# Editing a minibinder against an isochorismatase-like protein

The target is an isochorismatase-like domain-containing protein from unclassified Hyphomicrobiales.

Target sequence: MTAVSASQRTLALIDVQNEYIAAGRPFCLAGIGPSLENCRRLLSHARQAGARIIHVKHVGDGPVFRRDSRESAFIDGFEPRSGEISIEKSKLSCYSNPVFAELLDEAAPGAVYVAGYGSTMCCMATVVDAPLFGHKLNFVHDASWARASGDLSEAELHRNAAAIMAIHGVAVTTAAVIDALASDHPTALAG

Starting binder sequence: SRRTITFDAPPGSRRARREAIIRELIRHGISPERAQELLDDGRATLTYEFDDRRNRLRVRVRLD

In silico complex, binder last:
Amino acid sequence: MTAVSASQRTLALIDVQNEYIAAGRPFCLAGIGPSLENCRRLLSHARQAGARIIHVKHVGDGPVFRRDSRESAFIDGFEPRSGEISIEKSKLSCYSNPVFAELLDEAAPGAVYVAGYGSTMCCMATVVDAPLFGHKLNFVHDASWARASGDLSEAELHRNAAAIMAIHGVAVTTAAVIDALASDHPTALAG
Amino acid sequence: SRRTITFDAPPGSRRARREAIIRELIRHGISPERAQELLDDGRATLTYEFDDRRNRLRVRVRLD
């Protein structure tokens, strides 16, 4: 492929890991259900459309996202398949792993869709960092969710995180992304 | 059955990283032609872990 790989679309799934659904754990997201279903829809349609899939895994040595624990494993159905890429990180931003920026540079000018968890943390850090790398990410705001903090609810924090990220990137919905994936024909675009 | 090959690769060069992956696949008994196919056709699952304190990129290659 030479000058006309412009149709390479990328889905980056950030930290879709058991820590967020494990009952009794401090990062468990009570309201995760609708957004997680949207992550499943995104993954299925991105695979069907032949988009590049990047699975980002947060791992740490502390009590949450502990390396090699059940909680750090990807949620059932979100395991990387053959030909898909995994990035591991221990910091908030996906850009802390230099391979992430390289992959997105390769995808340019194809659209990059970002979904996953948490919207106030790893998603926000990544979307805010993107302009430093010459990237503008499409944050799929209904395929993400936030951890409650103090008196602020999950929904309130998520709504605010999505609004902030829309300043630094492009806010999109799962339905719009699925429509975009379906309307692009890889061979026709390369022409 | 699945097989996983883990090794350290140069963090700053995409080309050197590809060469290291191919070398490691060959070291584990995969023909040069098959190693190229796995990378070109996306038939391997690649995992990248970067340790910024040690400036070390660890690569895991999972084969179907």

All structures and binding effects described here were predicted by computation, and none was measured.

## Round 1: A44Y/T45K

A44Y/T45K was predicted to be deleterious. In the parent, both residues lay in the binder's second strand, where Ala44 paired backbone to backbone with the target's Gly83 and Thr45 hydrogen-bonded to the main chain of the target's Arg81 and Ser82. The variant could not be placed reliably on the target. A bulky ring may have disturbed the pairing, or lysine may have been unwelcome near Arg81, but the edits could not be judged separately.

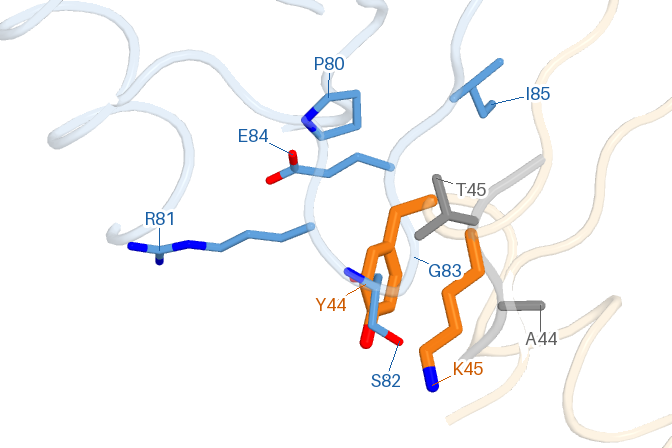
A44Y/T45K laid onto the parent's pose beside target residues Pro80 to Ile85, with old side chains in gray, new ones in orange and the target in blue. The close-ups each come from a single predicted structure, whose polar contacts are dashed; the discussion ignores those that don't recur across predictions.

## Round 2: A44E/L57F

Predicted affinity decreased sharply with A44E/L57F. Leu57, in the binder's third strand, had rested against Val99 on a target helix, and the variant had no convincing binding mode. Phenylalanine may have been too large for that spot, and glutamate is a poor strand former, so either could have been responsible. The starting design remained the parent.

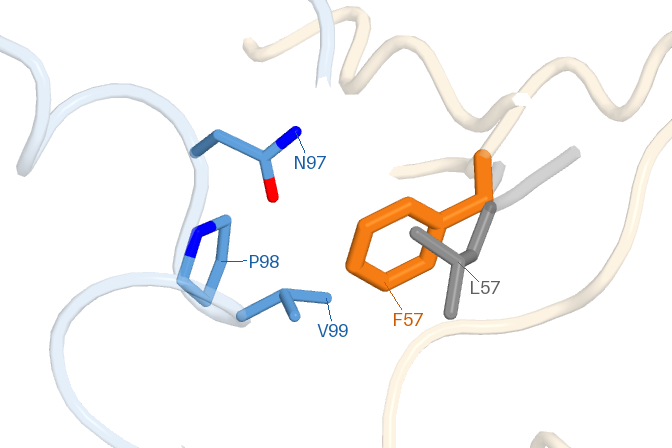
L57F with target residues Asn97, Pro98 and Val99.

## Round 3: A44V

A44V was predicted to boost binding and was carried forward. Val44 made the same backbone hydrogen bond to the target's Gly83 as alanine had, so the contacts did not explain the gain. Valine favors extended conformations, and it plausibly steadied the strand without adding much bulk or any charge.

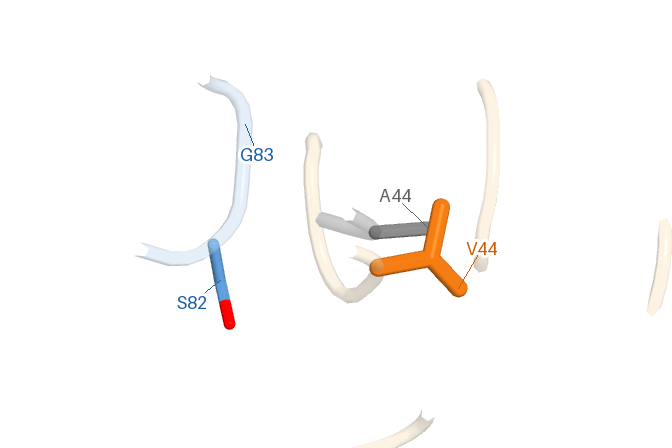
A44V beside the target's Ser82 and Gly83.

## Round 4: S13L/R14Y/Y48H

With S13L/R14Y/Y48H, the modelled interface deteriorated severely. The binder's Ser13, in a loop, had made no lasting contact, while Arg14, in the first helix, had formed a salt bridge with the target's Glu106. Tyr48, in the second strand, had done much more: it lay against the target's Ile85, Ile87 and Val99, and its backbone bonded to Ser86, Glu88 and Asn97. No dependable pose emerged for the variant. A smaller, more polar histidine in that hydrophobic patch was a likely cause, though not an isolated one.

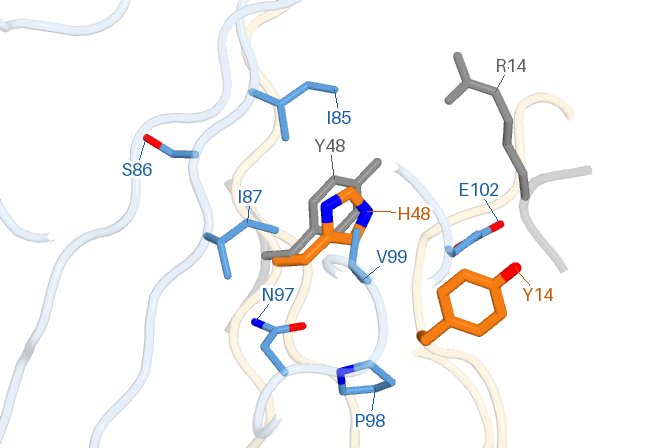
Y48H and R14Y laid onto the parent's pose, with target residues including Ile85, Ile87, Val99 and Glu102.

## Round 5: T45D/Y48H

The T45D/Y48H variant was predicted to bind far more weakly. Again the model settled on no clear arrangement. Histidine at binder position 48 was common to this round and the previous one, which strengthened the suspicion against it. However, aspartate suits strands poorly and may have added its own penalty where Thr45 had met the target's Arg81 and Ser82.

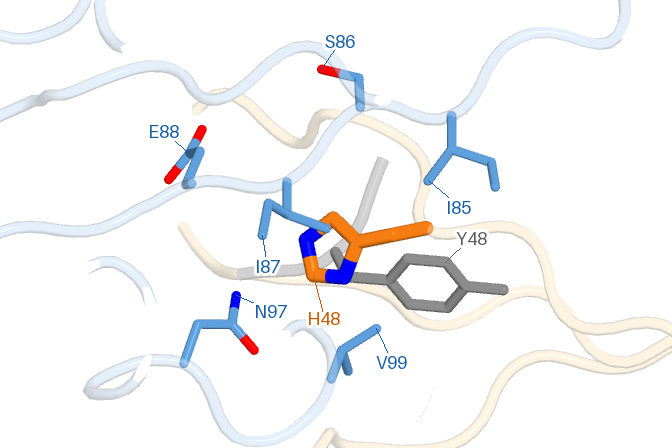
Y48H among the target's Ile85 to Glu88, Asn97 and Val99.

## Round 6: R14S

Predicted affinity increased with R14S, which became the new parent. The binder's Arg14 had paired with the target's Glu106, but it had also sat close to the target's positively charged Arg52. Ser14 still touched Glu106 and now hydrogen-bonded to it. Relief of the repulsion apparently outweighed the lost salt bridge, a reminder to judge a charge against all its neighbors.

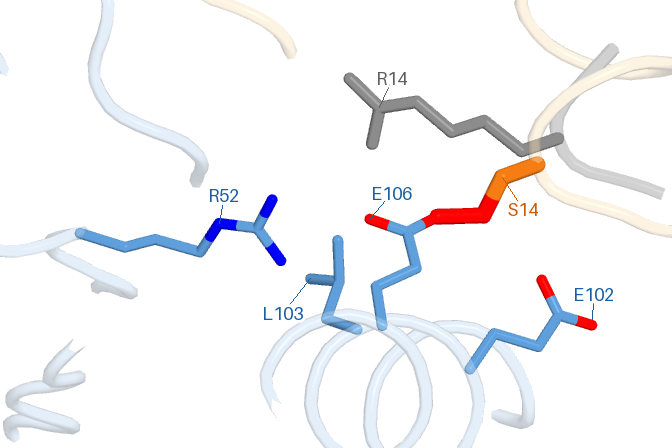
R14S with the target's Arg52, Glu102, Leu103 and Glu106.

## Round 7: T45Y/Y48Q

T45Y/Y48Q was predicted to be strongly deleterious and was dropped. The variant had no trustworthy pose from which to read contacts. Glutamine, flexible and polar, would be a poor substitute for the binder's Tyr48 against the target's Ile85, Ile87 and Val99, although the large ring replacing Thr45 could also have contributed.

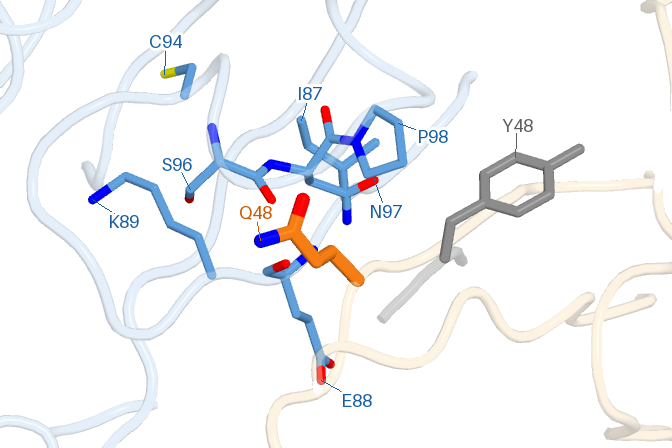
Y48Q laid onto the parent's pose, near target residues including Ile87, Glu88, Asn97 and Pro98.

## Round 8: R17H

R17H was predicted to diminish binding. From the binder's first helix, Arg17 had leaned on the target's Val99 and formed salt bridges with Glu102 and Glu106. His17 managed only a hydrogen bond to Glu102. Being shorter and mostly uncharged, it presumably lacked both the reach and the attraction needed for this acidic helix face, and arginine was retained.

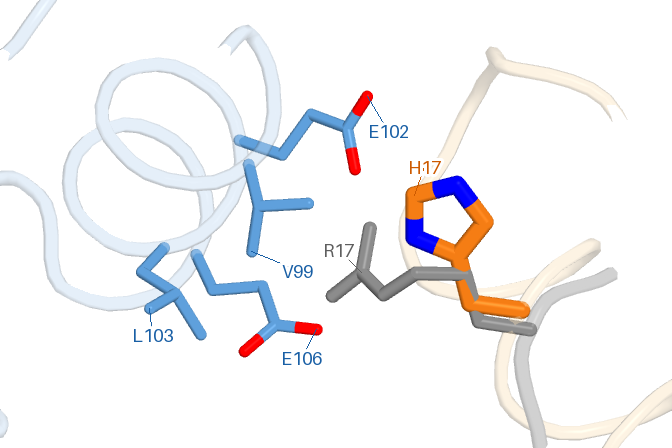
R17H facing the target's Val99, Glu102, Leu103 and Glu106.

## Round 9: G42K

G42K was predicted to be neutral. In the loop leading into the binder's second strand, Lys42 preserved glycine's backbone hydrogen bond with the target's Gly83 and added some packing against that residue. The extra contact evidently counted for little, and the parent was unchanged.

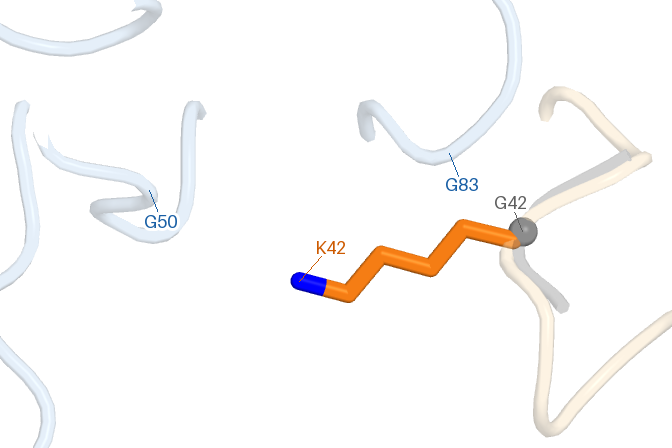
G42K near the target's Gly50 and Gly83.

## Round 10: A16Q/L46V/F50Y

The modelled interface improved with A16Q/L46V/F50Y, and all three edits were kept. Binder position 16, in the first helix, had no persistent target contact before or after. In the second strand, Val46 maintained leucine's backbone pairing with the target's Ser86, and Tyr50 lay against Asn97 and Pro98 as phenylalanine had. These unchanged contacts offered no explanation. Valine may again have stabilized the strand, but no single edit could be credited.

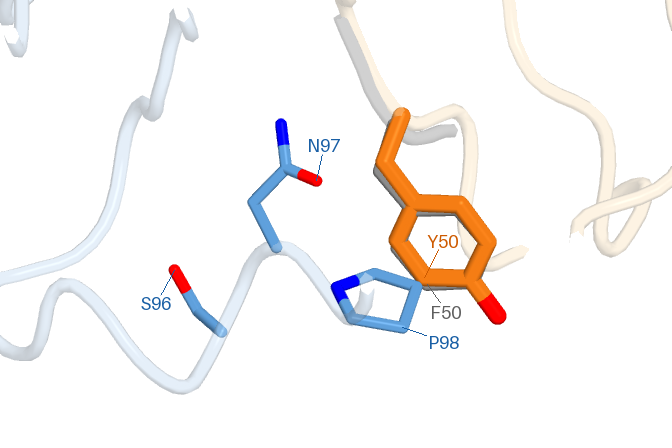
F50Y against the target's Ser96, Asn97 and Pro98.

## Round 11: Y48T/R60M

Y48T/R60M gave a binder that was predicted to bind more weakly than its parent. Thr48 kept the backbone bonds and the contact with the target's Val99, and added a hydrogen bond to Asn97, but it no longer reached Ile85 or Ile87. In the third strand, Met60 merely grazed the target's Glu88, with which Arg60 had formed a salt bridge. The binder's Ser14 also gained a hydrogen bond to the target's Glu102. The new polar contacts apparently did not repay the combined loss of hydrophobic packing and charge pairing.

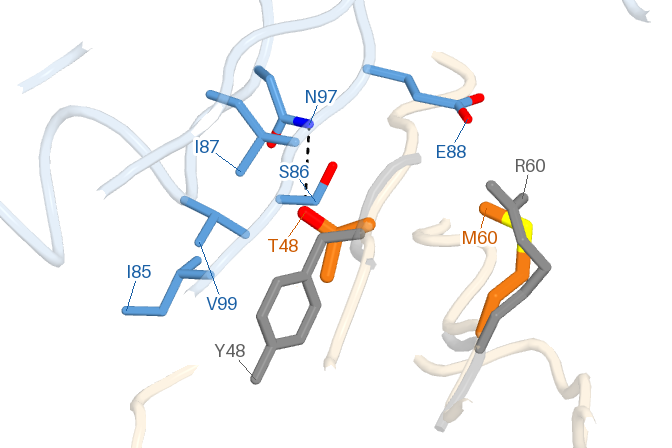
Y48T/R60M with the target's Ile85 to Glu88, Asn97 and Val99.

## Round 12: G42K/T45V

G42K/T45V was predicted to be beneficial and became the parent. Lys42 met the target's Gly83 just as in round 9. Val45 gave up threonine's hydrogen bonds to the main chain of the target's Arg81 and Ser82, and instead nestled against Pro80 and Arg81. Since G42K alone had been neutral in an earlier parent, T45V probably supplied the gain. Valine has threonine's branched shape with a methyl in place of the hydroxyl, which may better suit the proline ring and the nonpolar part of arginine.

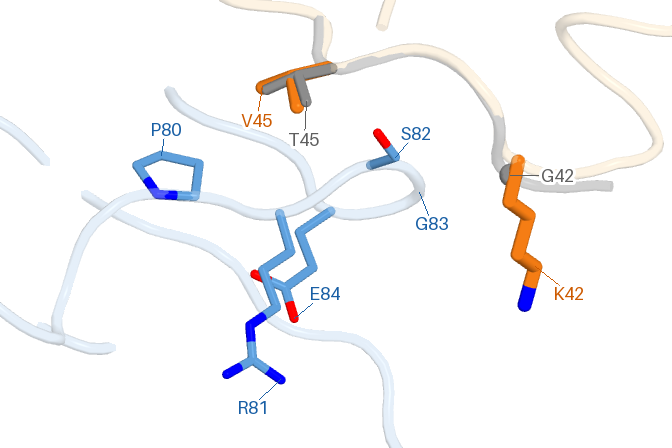
T45V and G42K along target residues Pro80 to Glu84.

## Round 13: G12M/S14E

For G12M/S14E, predicted affinity decreased. The binder's loop position 12 only brushed the target's Glu102, whether as glycine or methionine. Glu14 gained a salt bridge with the target's Arg52, but replaced serine's hydrogen bond to Glu106 with a close approach of like charges. This mirrored the conflict seen with Arg14 and suggested that either charge meets an opposing neighbor here, although losing glycine's flexibility may also have mattered. Neither edit was kept.

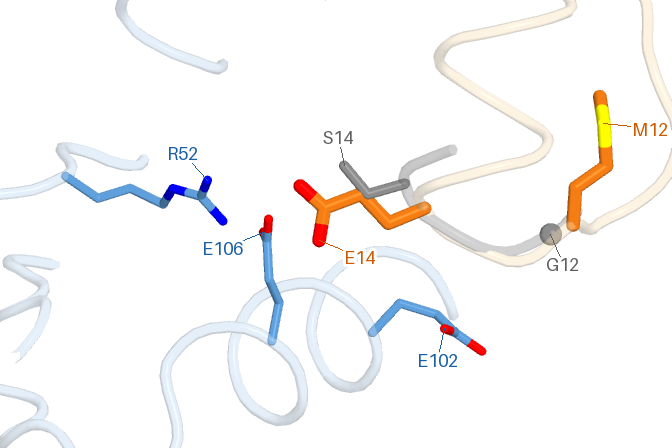
S14E and G12M with the target's Arg52, Glu102 and Glu106.

## Round 14: Y50H/R60I/D64A

Y50H/R60I/D64A was predicted to diminish binding greatly, so the parent stood. His50 still lay against the target's Asn97 and Pro98, though with a smaller ring. Ile60 lost the salt bridge to the target's Glu88, and Ala64, at the binder's C-terminus, lost the hydrogen bond to Ser82. Removing these polar anchors together could account for the drop, but each edit's share was unknown.

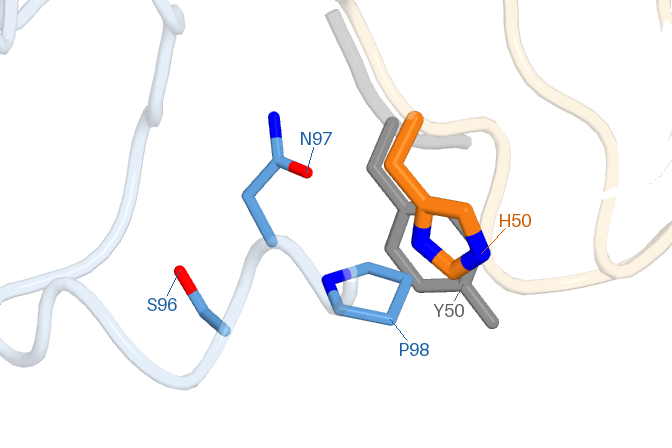
Y50H beside the target's Ser96, Asn97 and Pro98.

## Round 15: R43L/E49R

R43L/E49R was predicted to bind more tightly and was adopted. Binder loop position 43 stayed in marginal contact with the target's Ser82. In the second strand, Glu49 had formed a salt bridge with the target's Arg67 while crowding the like-charged Glu88. Arg49 lay against both, now sharing its charge with Arg67 instead. Avoiding Glu88 may have mattered more than pairing with Arg67, but the contacts left this unsettled, and Leu43 may have contributed.

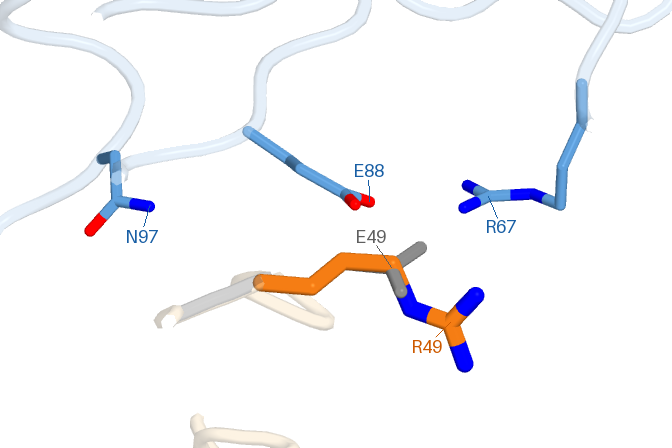
E49R with the target's Arg67, Glu88 and Asn97.

## The final design

The best design came from round 15 and carried R14S/A16Q/G42K/R43L/A44V/T45V/L46V/E49R/F50Y. It was predicted to bind far more tightly than the starting design, and its interface was modelled with confidence.

Final binder sequence: SRRTITFDAPPGSSRQRREAIIRELIRHGISPERAQELLDDKLVVVTYRYDDRRNRLRVRVRLD

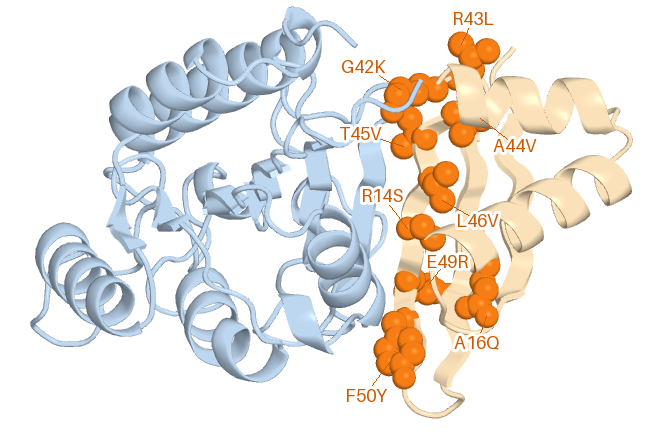
The final complex, with the target in pale blue, the binder in pale orange and side chains that differ from the start as orange spheres.

## What this target wants from a binder

The predictions favored a binder that paired its backbone, through positions 42, 44, 46 and 48, with the target's Gly83, Ser86 and Glu88. Small branched side chains suited this strand, with the clearest support for valine at 44, followed by valine at 45 against the target's Pro80 and Arg81. The best models kept the large ring of Tyr48 over the target's Ile85 and Val99, Tyr50 against Asn97 and Pro98, and Leu57 against Val99.

Around this core, the predictions favored a long cation at binder position 17, facing the target's Glu102, and a small neutral hydrogen bonder at 14, near Glu106 and Arg52. Arginine at 49 was compatible with the best model. The binder's Asp52, Arg62 and Asp64 made polar contacts with the target's Lys91, Pro80 backbone and Ser82, respectively, though none was tested alone.

The changes to avoid, on these predictions, were a charge at binder position 14, histidine at 17, smaller polar residues at 48, and bulky or charged residues at 44 and 45. Replacing Arg60 also accompanied predicted losses, although its salt bridge was not among the final contacts. The warnings for positions 44, 45, 48 and 60 rested on combined edits and were correspondingly less certain.